The starting design was a 65-residue minibinder modelled against the NADH-dependent HCP oxidoreductase of Enterobacteriaceae, with its first strand paired alongside a strand of the target.

Target sequence: MTMPTNQCPWRMQVHHITQETPDVWTISLICHDYYPYRAGQYALVSVRNSAETLRAYTISSTPGVSEYITLTVRRIDDGVGSQWLTRDVKRGDYLWLSDAMGEFTCDDKAEDKFLLLAAGCGVTPIMSMRRWLAKNRPQADVRVIYNVRTPQDVIFRR

Starting binder: MNTSRVIVFIANDNGKRYRLHVRIDDETADVRAEDINRGRYVEFTIPREDLGEFIRSFADEVLSQ

The predicted pose of the binder on its target:
Amino acid sequence: MTMPTNQCPWRMQVHHITQETPDVWTISLICHDYYPYRAGQYALVSVRNSAETLRAYTISSTPGVSEYITLTVRRIDDGVGSQWLTRDVKRGDYLWLSDAMGEFTCDDKAEDKFLLLAAGCGVTPIMSMRRWLAKNRPQADVRVIYNVRTPQDVIFRR
Amino acid sequence: MNTSRVIVFIANDNGKRYRLHVRIDDETADVRAEDINRGRYVEFTIPREDLGEFIRSFADEVLSQ
């Protein structure tokens, strides 16, 4: 199986696919090598294993916690990547991913308090971080607010 | 000195990603507010008692985008 582009050198095999909502799917992947990533990062996927069409998807799994590397993808009407990943990709197929990318991550330095706020698809990197913090910073005070729509949902009201 | 540190991560539905680094002491909160996607930030200091209102207002603005 030939690498489609140098930007996506990581071959991964689809283990299974789970539909999360009417328009959101999670694709669970196995990588034969250790794939380094941090909670909150994303990867480019080679769409249809092409050299030219790359699309970014949040890595929804948590390193050191999750059994698989997962991508959580909302199907978008004109989205060539999201349509391919959610309609055509099946168990046993191969995908090619970039190195993990993005700076929206927790680092190794100790912080005692974390506030994680998410709306919509923003929940994906936030939940990856929540799991990472639960394992790696068990002493930290971690609070999550999901789908914040009003001021009364905000912590630190004083 | 009673000093604490808080990191706030904010992720909206449109791919906007913000991070607040907050250092809180007896009287003030030092804030570094980062726009992760643009790689830009601002730093400022506010009274400690204003921190909750600031975080609420900032989150409301970002999450509504």
């Amino acid at each position: 199986m030939t690498m489609p582009t140098n930007q996506c050198p990581w071959r991964m095999q689809v283990h299974h696919i789970t539909q999360e909502t009417p328009d959101v799917w999670t694709i669970s992947l196995i990588c034969h090598d250790y794939y380094p990533y941090r909670a909150g990062q994303y990867a480019l996927v080679s769409v249809r294993n092409s050299a030219e069409t790359l699309r970014a998807y949040t890595i929804s799994s948590t390193p050191g916690v999750s059994e698989y590397i997962t991508l959580t993808v909302r199907r978008i009407d004109d989205g060539v990547g999201s349509q391919w990943l959610t309609r055509d990709v099946k168990r046993g197929d191969y995908l090619w991913l970039s190195d993990a990318m993005g700076e929206f991550t927790c680092d190794d330095k100790a912080e005692d308090k974390f506030l994680l706020l998410a709306a919509g698809c923003g929940v994906t990197p936030i939940m990856s971080m929540r799991r990472w913090l639960a394992k790696n910073r068990p002493q930290a005070d971690v609070r999550v607010i999901y789908n914040v729509r009003t001021p009364q949902d905000v912590i630190f009201r004083r | 000195m009673n000093t604490s540190r808080v990191i706030v991560f904010i992720a909206n539905d449109n791919g906007k990603r913000y991070r607040l680094h907050v250092r809180i002491d007896d009287e003030t909160a030092d804030v570094r507010a980062e726009d992760i996607n643009r790689g830009r930030y601002v730093e400022f200091t506010i009274p400690r008692e204003d921190l909750g209102e600031f975080i609420r207002s900032f989150a409301d603005e970002v999450l509504s985008q």

Binder residues I7, F9, A11 and D13 made backbone hydrogen bonds along target K113 to A119. The binder's second strand lay beside the target loop bearing E103 and F104, while its helix reached target L117, V148 and F156. All structures and changes in binding described here came from computation, and none was checked by experiment.

The first mutant replaced R with Q at binder position 17, where the second-strand arginine rested against target F104. With this replacement, binding was predicted to fall sharply. The binder adopted a different pose, in which Q17 hydrogen-bonded to the backbone of target A56, suggesting that arginine had helped to orient this design.

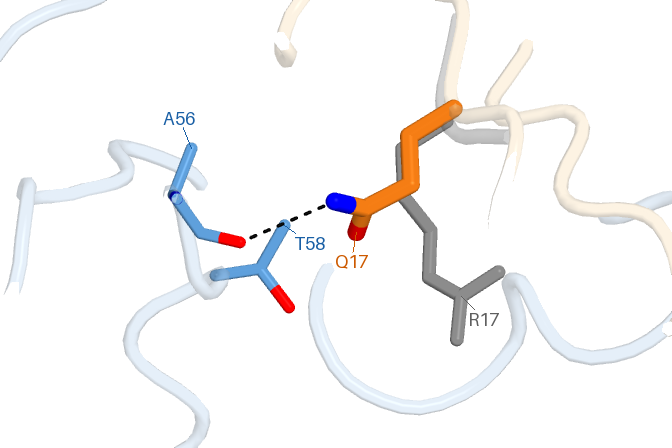
R to Q at position 17 near target A56 and T58, with the old binder laid onto the new pose (old side chain gray, new orange, target residues blue). Throughout, dashed lines are the polar contacts of just the one model drawn; the text follows the consensus of the predictions, so the two can differ.

The second mutant combined R to V at position 19 with L to E at position 63. The arginine had hydrogen-bonded to the backbone of target E103, and the helical leucine had contacted target L117, A118 and V148. Against the reference, meaning the best design so far, this was predicted to be a much poorer binder. No reliable pose emerged, and the two effects could not be separated.

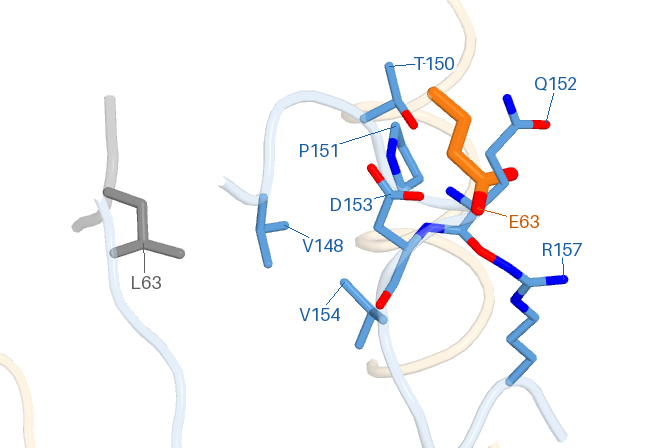
L to E at position 63, overlaid on the earlier pose near target V148, P151 and V154.

Next, V to L at position 6 accompanied E to D at position 53. The first-strand valine had lain against target K113, while the helical glutamate only grazed target F156. The computed interface was far better, and this mutant became the reference. L6 reached both K113 and F114 of the target, whereas D53 made no lasting contact. The longer leucine may have improved nonpolar packing, although neither replacement was tested alone.

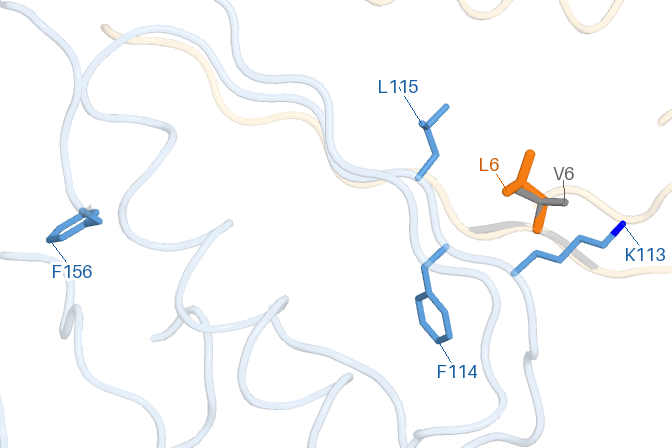
V to L at position 6, with target K113, F114, L115 and F156.

R to V at position 17 put a short, branched side chain in place of the arginine on target F104. Predicted binding was far weaker than for the new reference. The binder could not be placed with confidence, perhaps because valine lacked the reach to cover the ring.

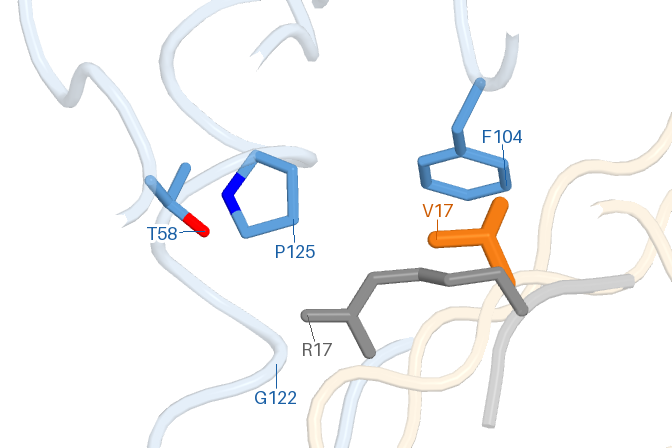
R to V at position 17, overlaid on the earlier pose near target F104 and P125.

F to T at position 9 altered a first-strand residue surrounded by target F104, T105, C106, F114, L116 and M129. Binding was expected to drop steeply, and no dependable pose was found. A small, polar threonine probably could not fill this largely hydrophobic pocket.

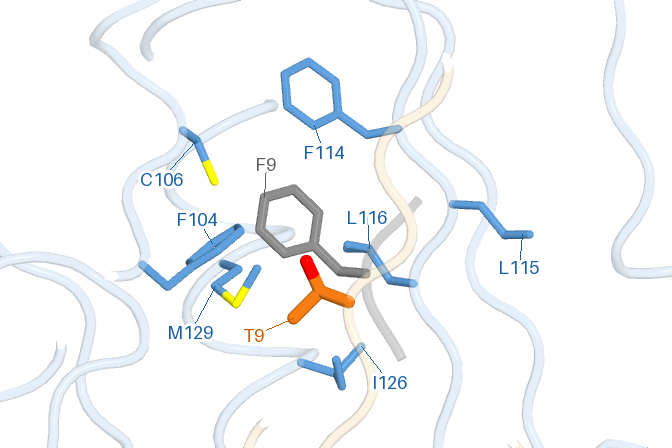
F to T at position 9, among target F104, C106, F114, L116 and M129.

R to F at position 17 exchanged the arginine lying on target F104 for an aromatic ring. The mutant was predicted to be a far poorer binder and had no settled pose. The possibility of stacking two rings was apparently insufficient in this background.

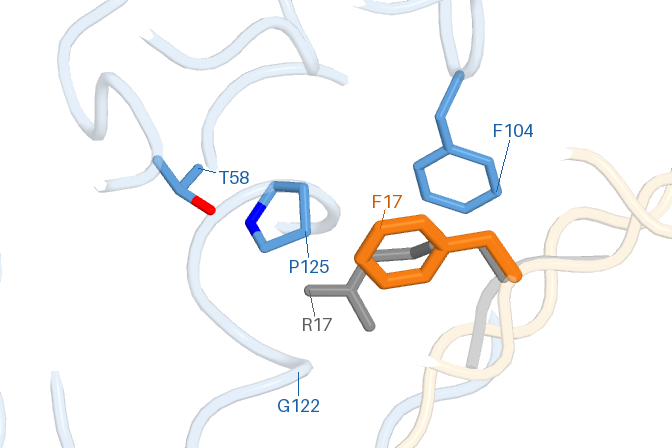
R to F at position 17, overlaid on the earlier pose near target F104 and P125.

L to T at position 63 shortened a helix residue that, in the reference, touched target L117, A118 and A119. The modelled interface was much worse. T63 retained only A119, and binder D13 lost its salt bridge to target R74. Leucine's nonpolar bulk may therefore have steadied the neighbouring contacts as well as its own.

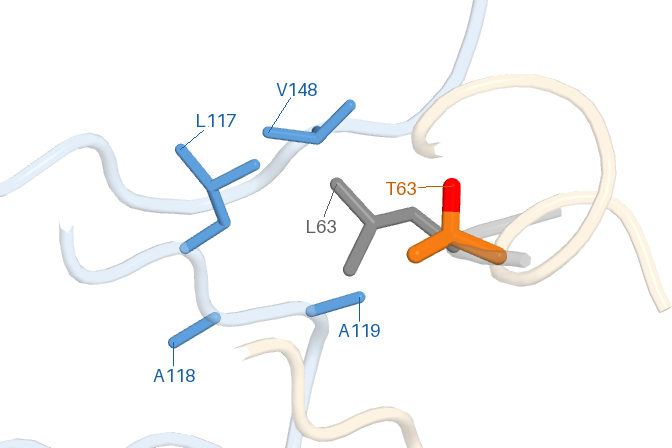
L to T at position 63, with target L117, A118, A119 and V148.

L to W at position 6 was paired with D to F at position 13. The leucine had touched target K113 and F114. The loop aspartate had formed the salt bridge to target R74, contacted G120 and hydrogen-bonded to the backbones of A119 and C121. Predicted binding was far weaker, with no credible pose. Crowding by tryptophan, loss of the aspartate's polar bonds, or both could have been responsible.

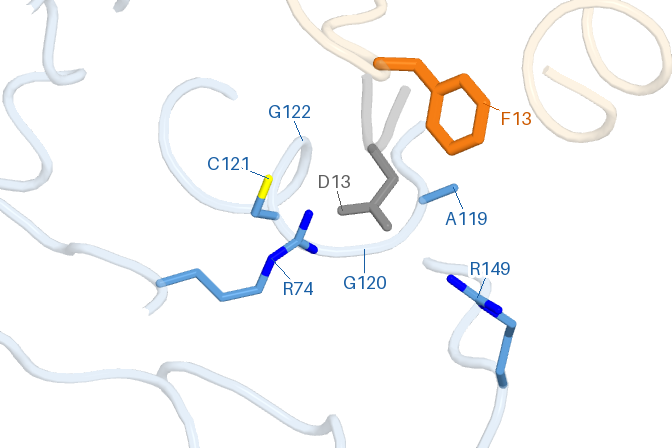
D to F at position 13, overlaid on the earlier pose near target R74, G120 and C121.

L to E at position 63 was then made alone, placing a charge where leucine met target L117, A118 and A119. Binding was predicted to decline greatly. E63 kept A119 and gained a hydrogen bond to target N147 and a salt bridge to R149, while binder I55 settled against target L115. These gains seemingly did not repay the lost packing on L117 and A118, a loss shared with threonine.

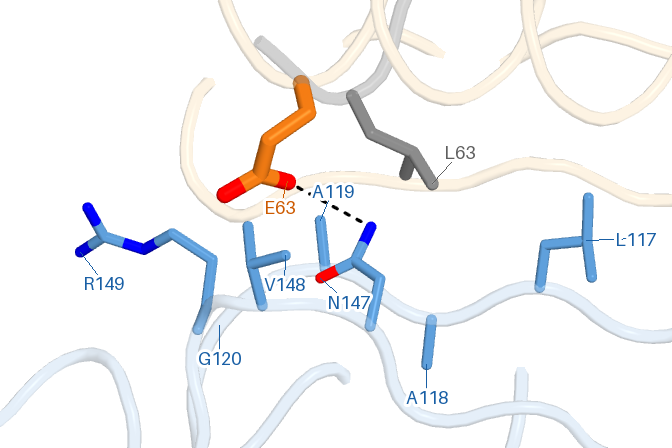
L to E at position 63, with target L117, A119, N147 and R149.

R to H at position 17 substituted a shorter, mostly neutral ring for the arginine beside target F104. This was predicted to leave a much poorer binder, and its placement was uncertain. Histidine may have been unable to reproduce the packing of arginine's long, flexible chain.

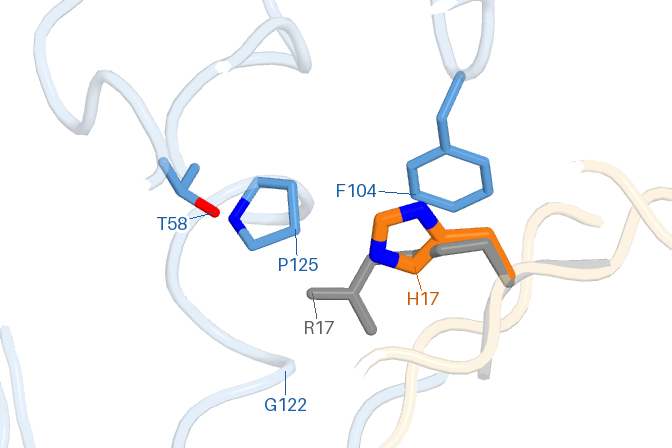
R to H at position 17, overlaid on the earlier pose near target F104 and P125.

A to M at position 11 enlarged a first-strand residue tucked against target F104, G122 and I126. The computed interface was far worse than that of the reference. M11 preserved the backbone hydrogen bonds but touched target P125 instead of I126, and binder I36 lost contact with target E103. The space probably suited little more than a methyl group.

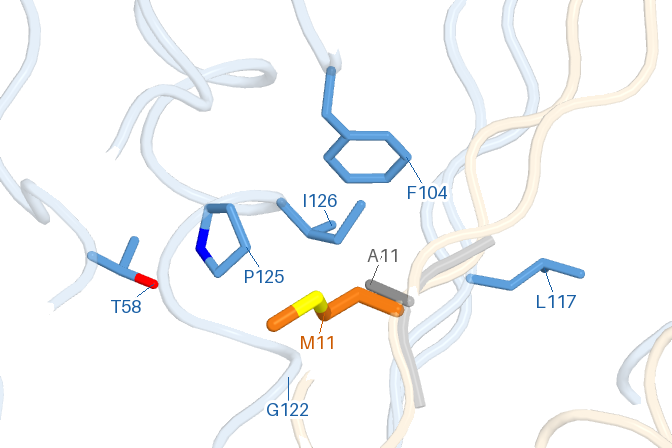
A to M at position 11, with target F104, G122, P125 and I126.

A to L at position 11, in the same niche, came with H to K at position 21, where histidine had only brushed target E111. Predicted binding was much weaker, and no pose could be trusted. Crowding at position 11 would agree with the methionine result, but a contribution from lysine could not be excluded.

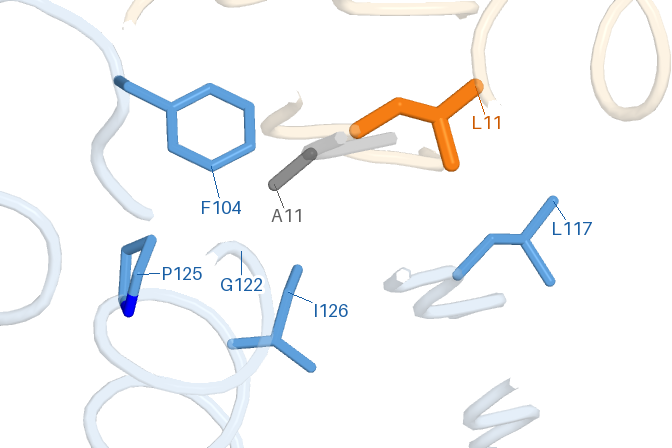
A to L at position 11, overlaid on the earlier pose near target F104, G122 and I126.

Y to L at position 18 changed a second-strand residue in marginal contact with target F104. Binding was predicted to rise, and the mutant became the reference. L18 remained just as peripheral, but binder N12 gained a backbone hydrogen bond to target G122. The benefit was presumably indirect, perhaps arising from a small adjustment of the binder's strands.

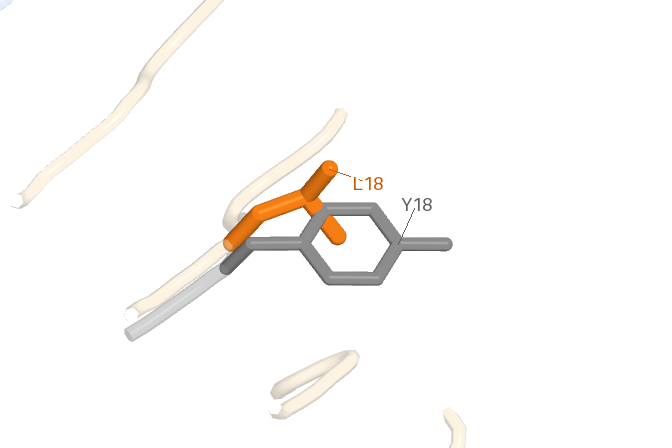
Y to L at position 18, with no target residue close enough to be drawn.

In this background, R to F at position 17 was combined with I to M at position 55. The arginine had rested on target F104, and the helical isoleucine had lightly touched target L115 and F156. The pair was predicted to give a poorer binder. F17 contacted target F104 and P125, while M55 had no consistent partner. Phenylalanine now lay in a defined pose, but the decline could not be assigned to either replacement.

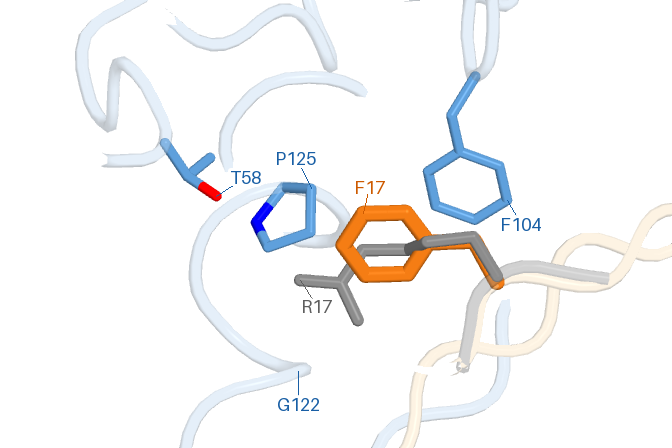
R to F at position 17, with target T58, F104, G122 and P125.

H to P at position 21 removed a second-strand histidine that by then leaned on target K109. The modelled interface was better, and proline was carried into the reference. P21 merely skimmed target E111, so its contacts did not explain the gain. Its ring may have restrained the backbone in a useful shape.

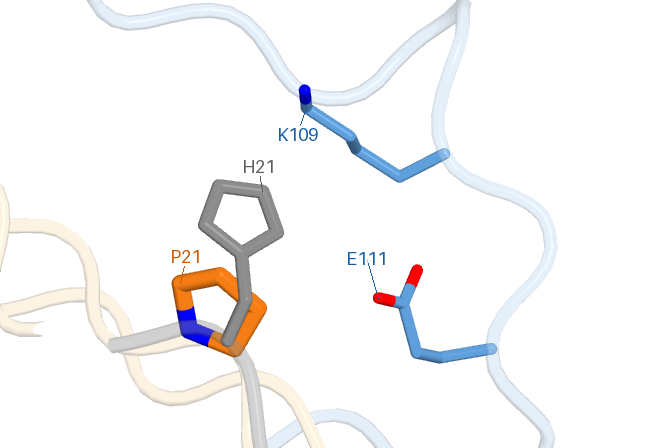
H to P at position 21, with target K109 and E111.

R to E at position 17 reversed the charge of a side chain now lying against target F104 and P125. Predicted binding was about equivalent, and the reference was retained. E17 still contacted F104, though not P125. A positive charge thus appeared dispensable here, and the replacements at positions 18 and 21 may have made the pose less dependent on this residue.

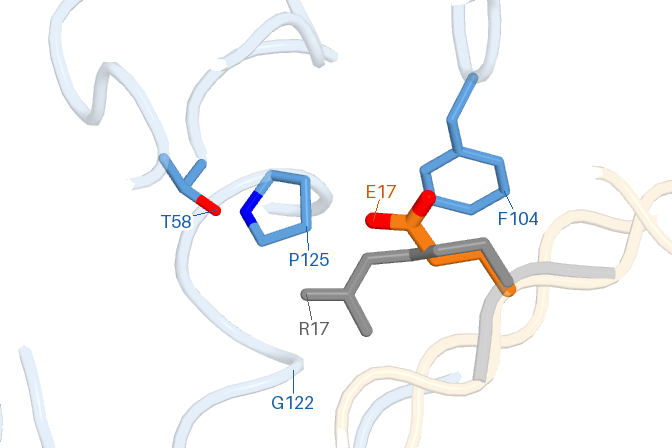
R to E at position 17, with target T58, F104, G122 and P125.

P to N at position 21 exchanged the proline at the fringe of target E111 for a flexible, polar residue. Binding was expected to go down. N21 hydrogen-bonded to E111, but binder R19 lost its bond to the backbone of target T105, consistent with proline having helped to position the strand.

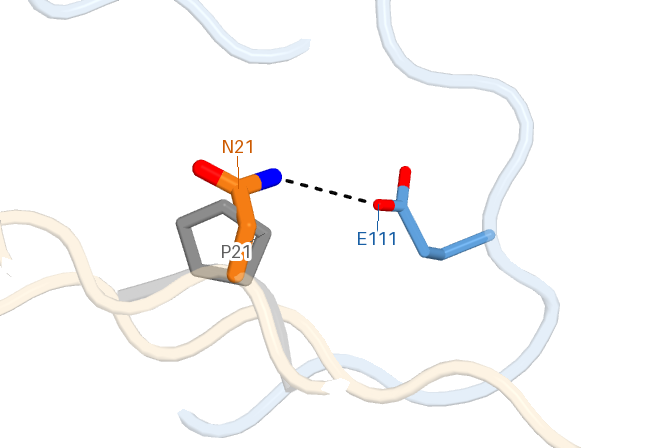
P to N at position 21, with target E111.

The best design of the series therefore carried V to L at position 6, Y to L at position 18, H to P at position 21 and E to D at position 53. It was predicted to bind far better than the starting design, and its interface was modelled with confidence.

Final binder: MNTSRLIVFIANDNGKRLRLPVRIDDETADVRAEDINRGRYVEFTIPREDLGDFIRSFADEVLSQ

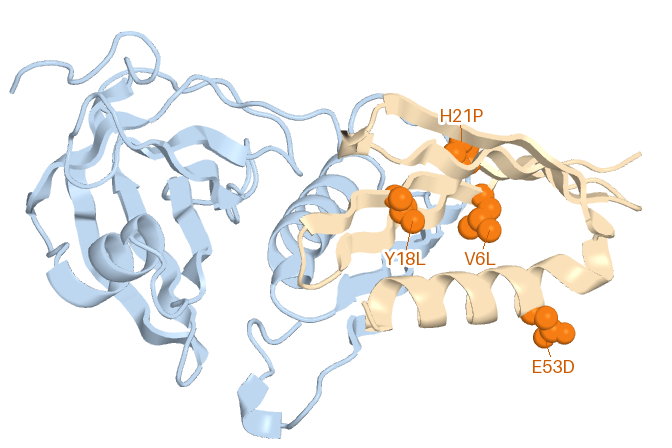
The final complex, with the target pale blue, the binder pale orange and the side chains that differ from the start as orange spheres.

Taken together, the predictions favored a binder whose first strand paired with target K113 to A119, presenting a large hydrophobic ring at position 9 and a very small side chain at position 11. They favored leucine at binder position 63 to cover target L117 and A118. Leucine at position 6 and an aspartate at position 13, facing target R74, also belonged to the preferred interface, although both were varied only in double mutants. On the second strand, arginine at position 17 was the most dependable partner for target F104, with glutamate matching it in the one background tested, while leucine at 18 and proline at 21 appeared to help indirectly. The changes to avoid were a small polar residue at 9, added bulk at 11 and a polar or charged residue at 63, even one that offered a new salt bridge.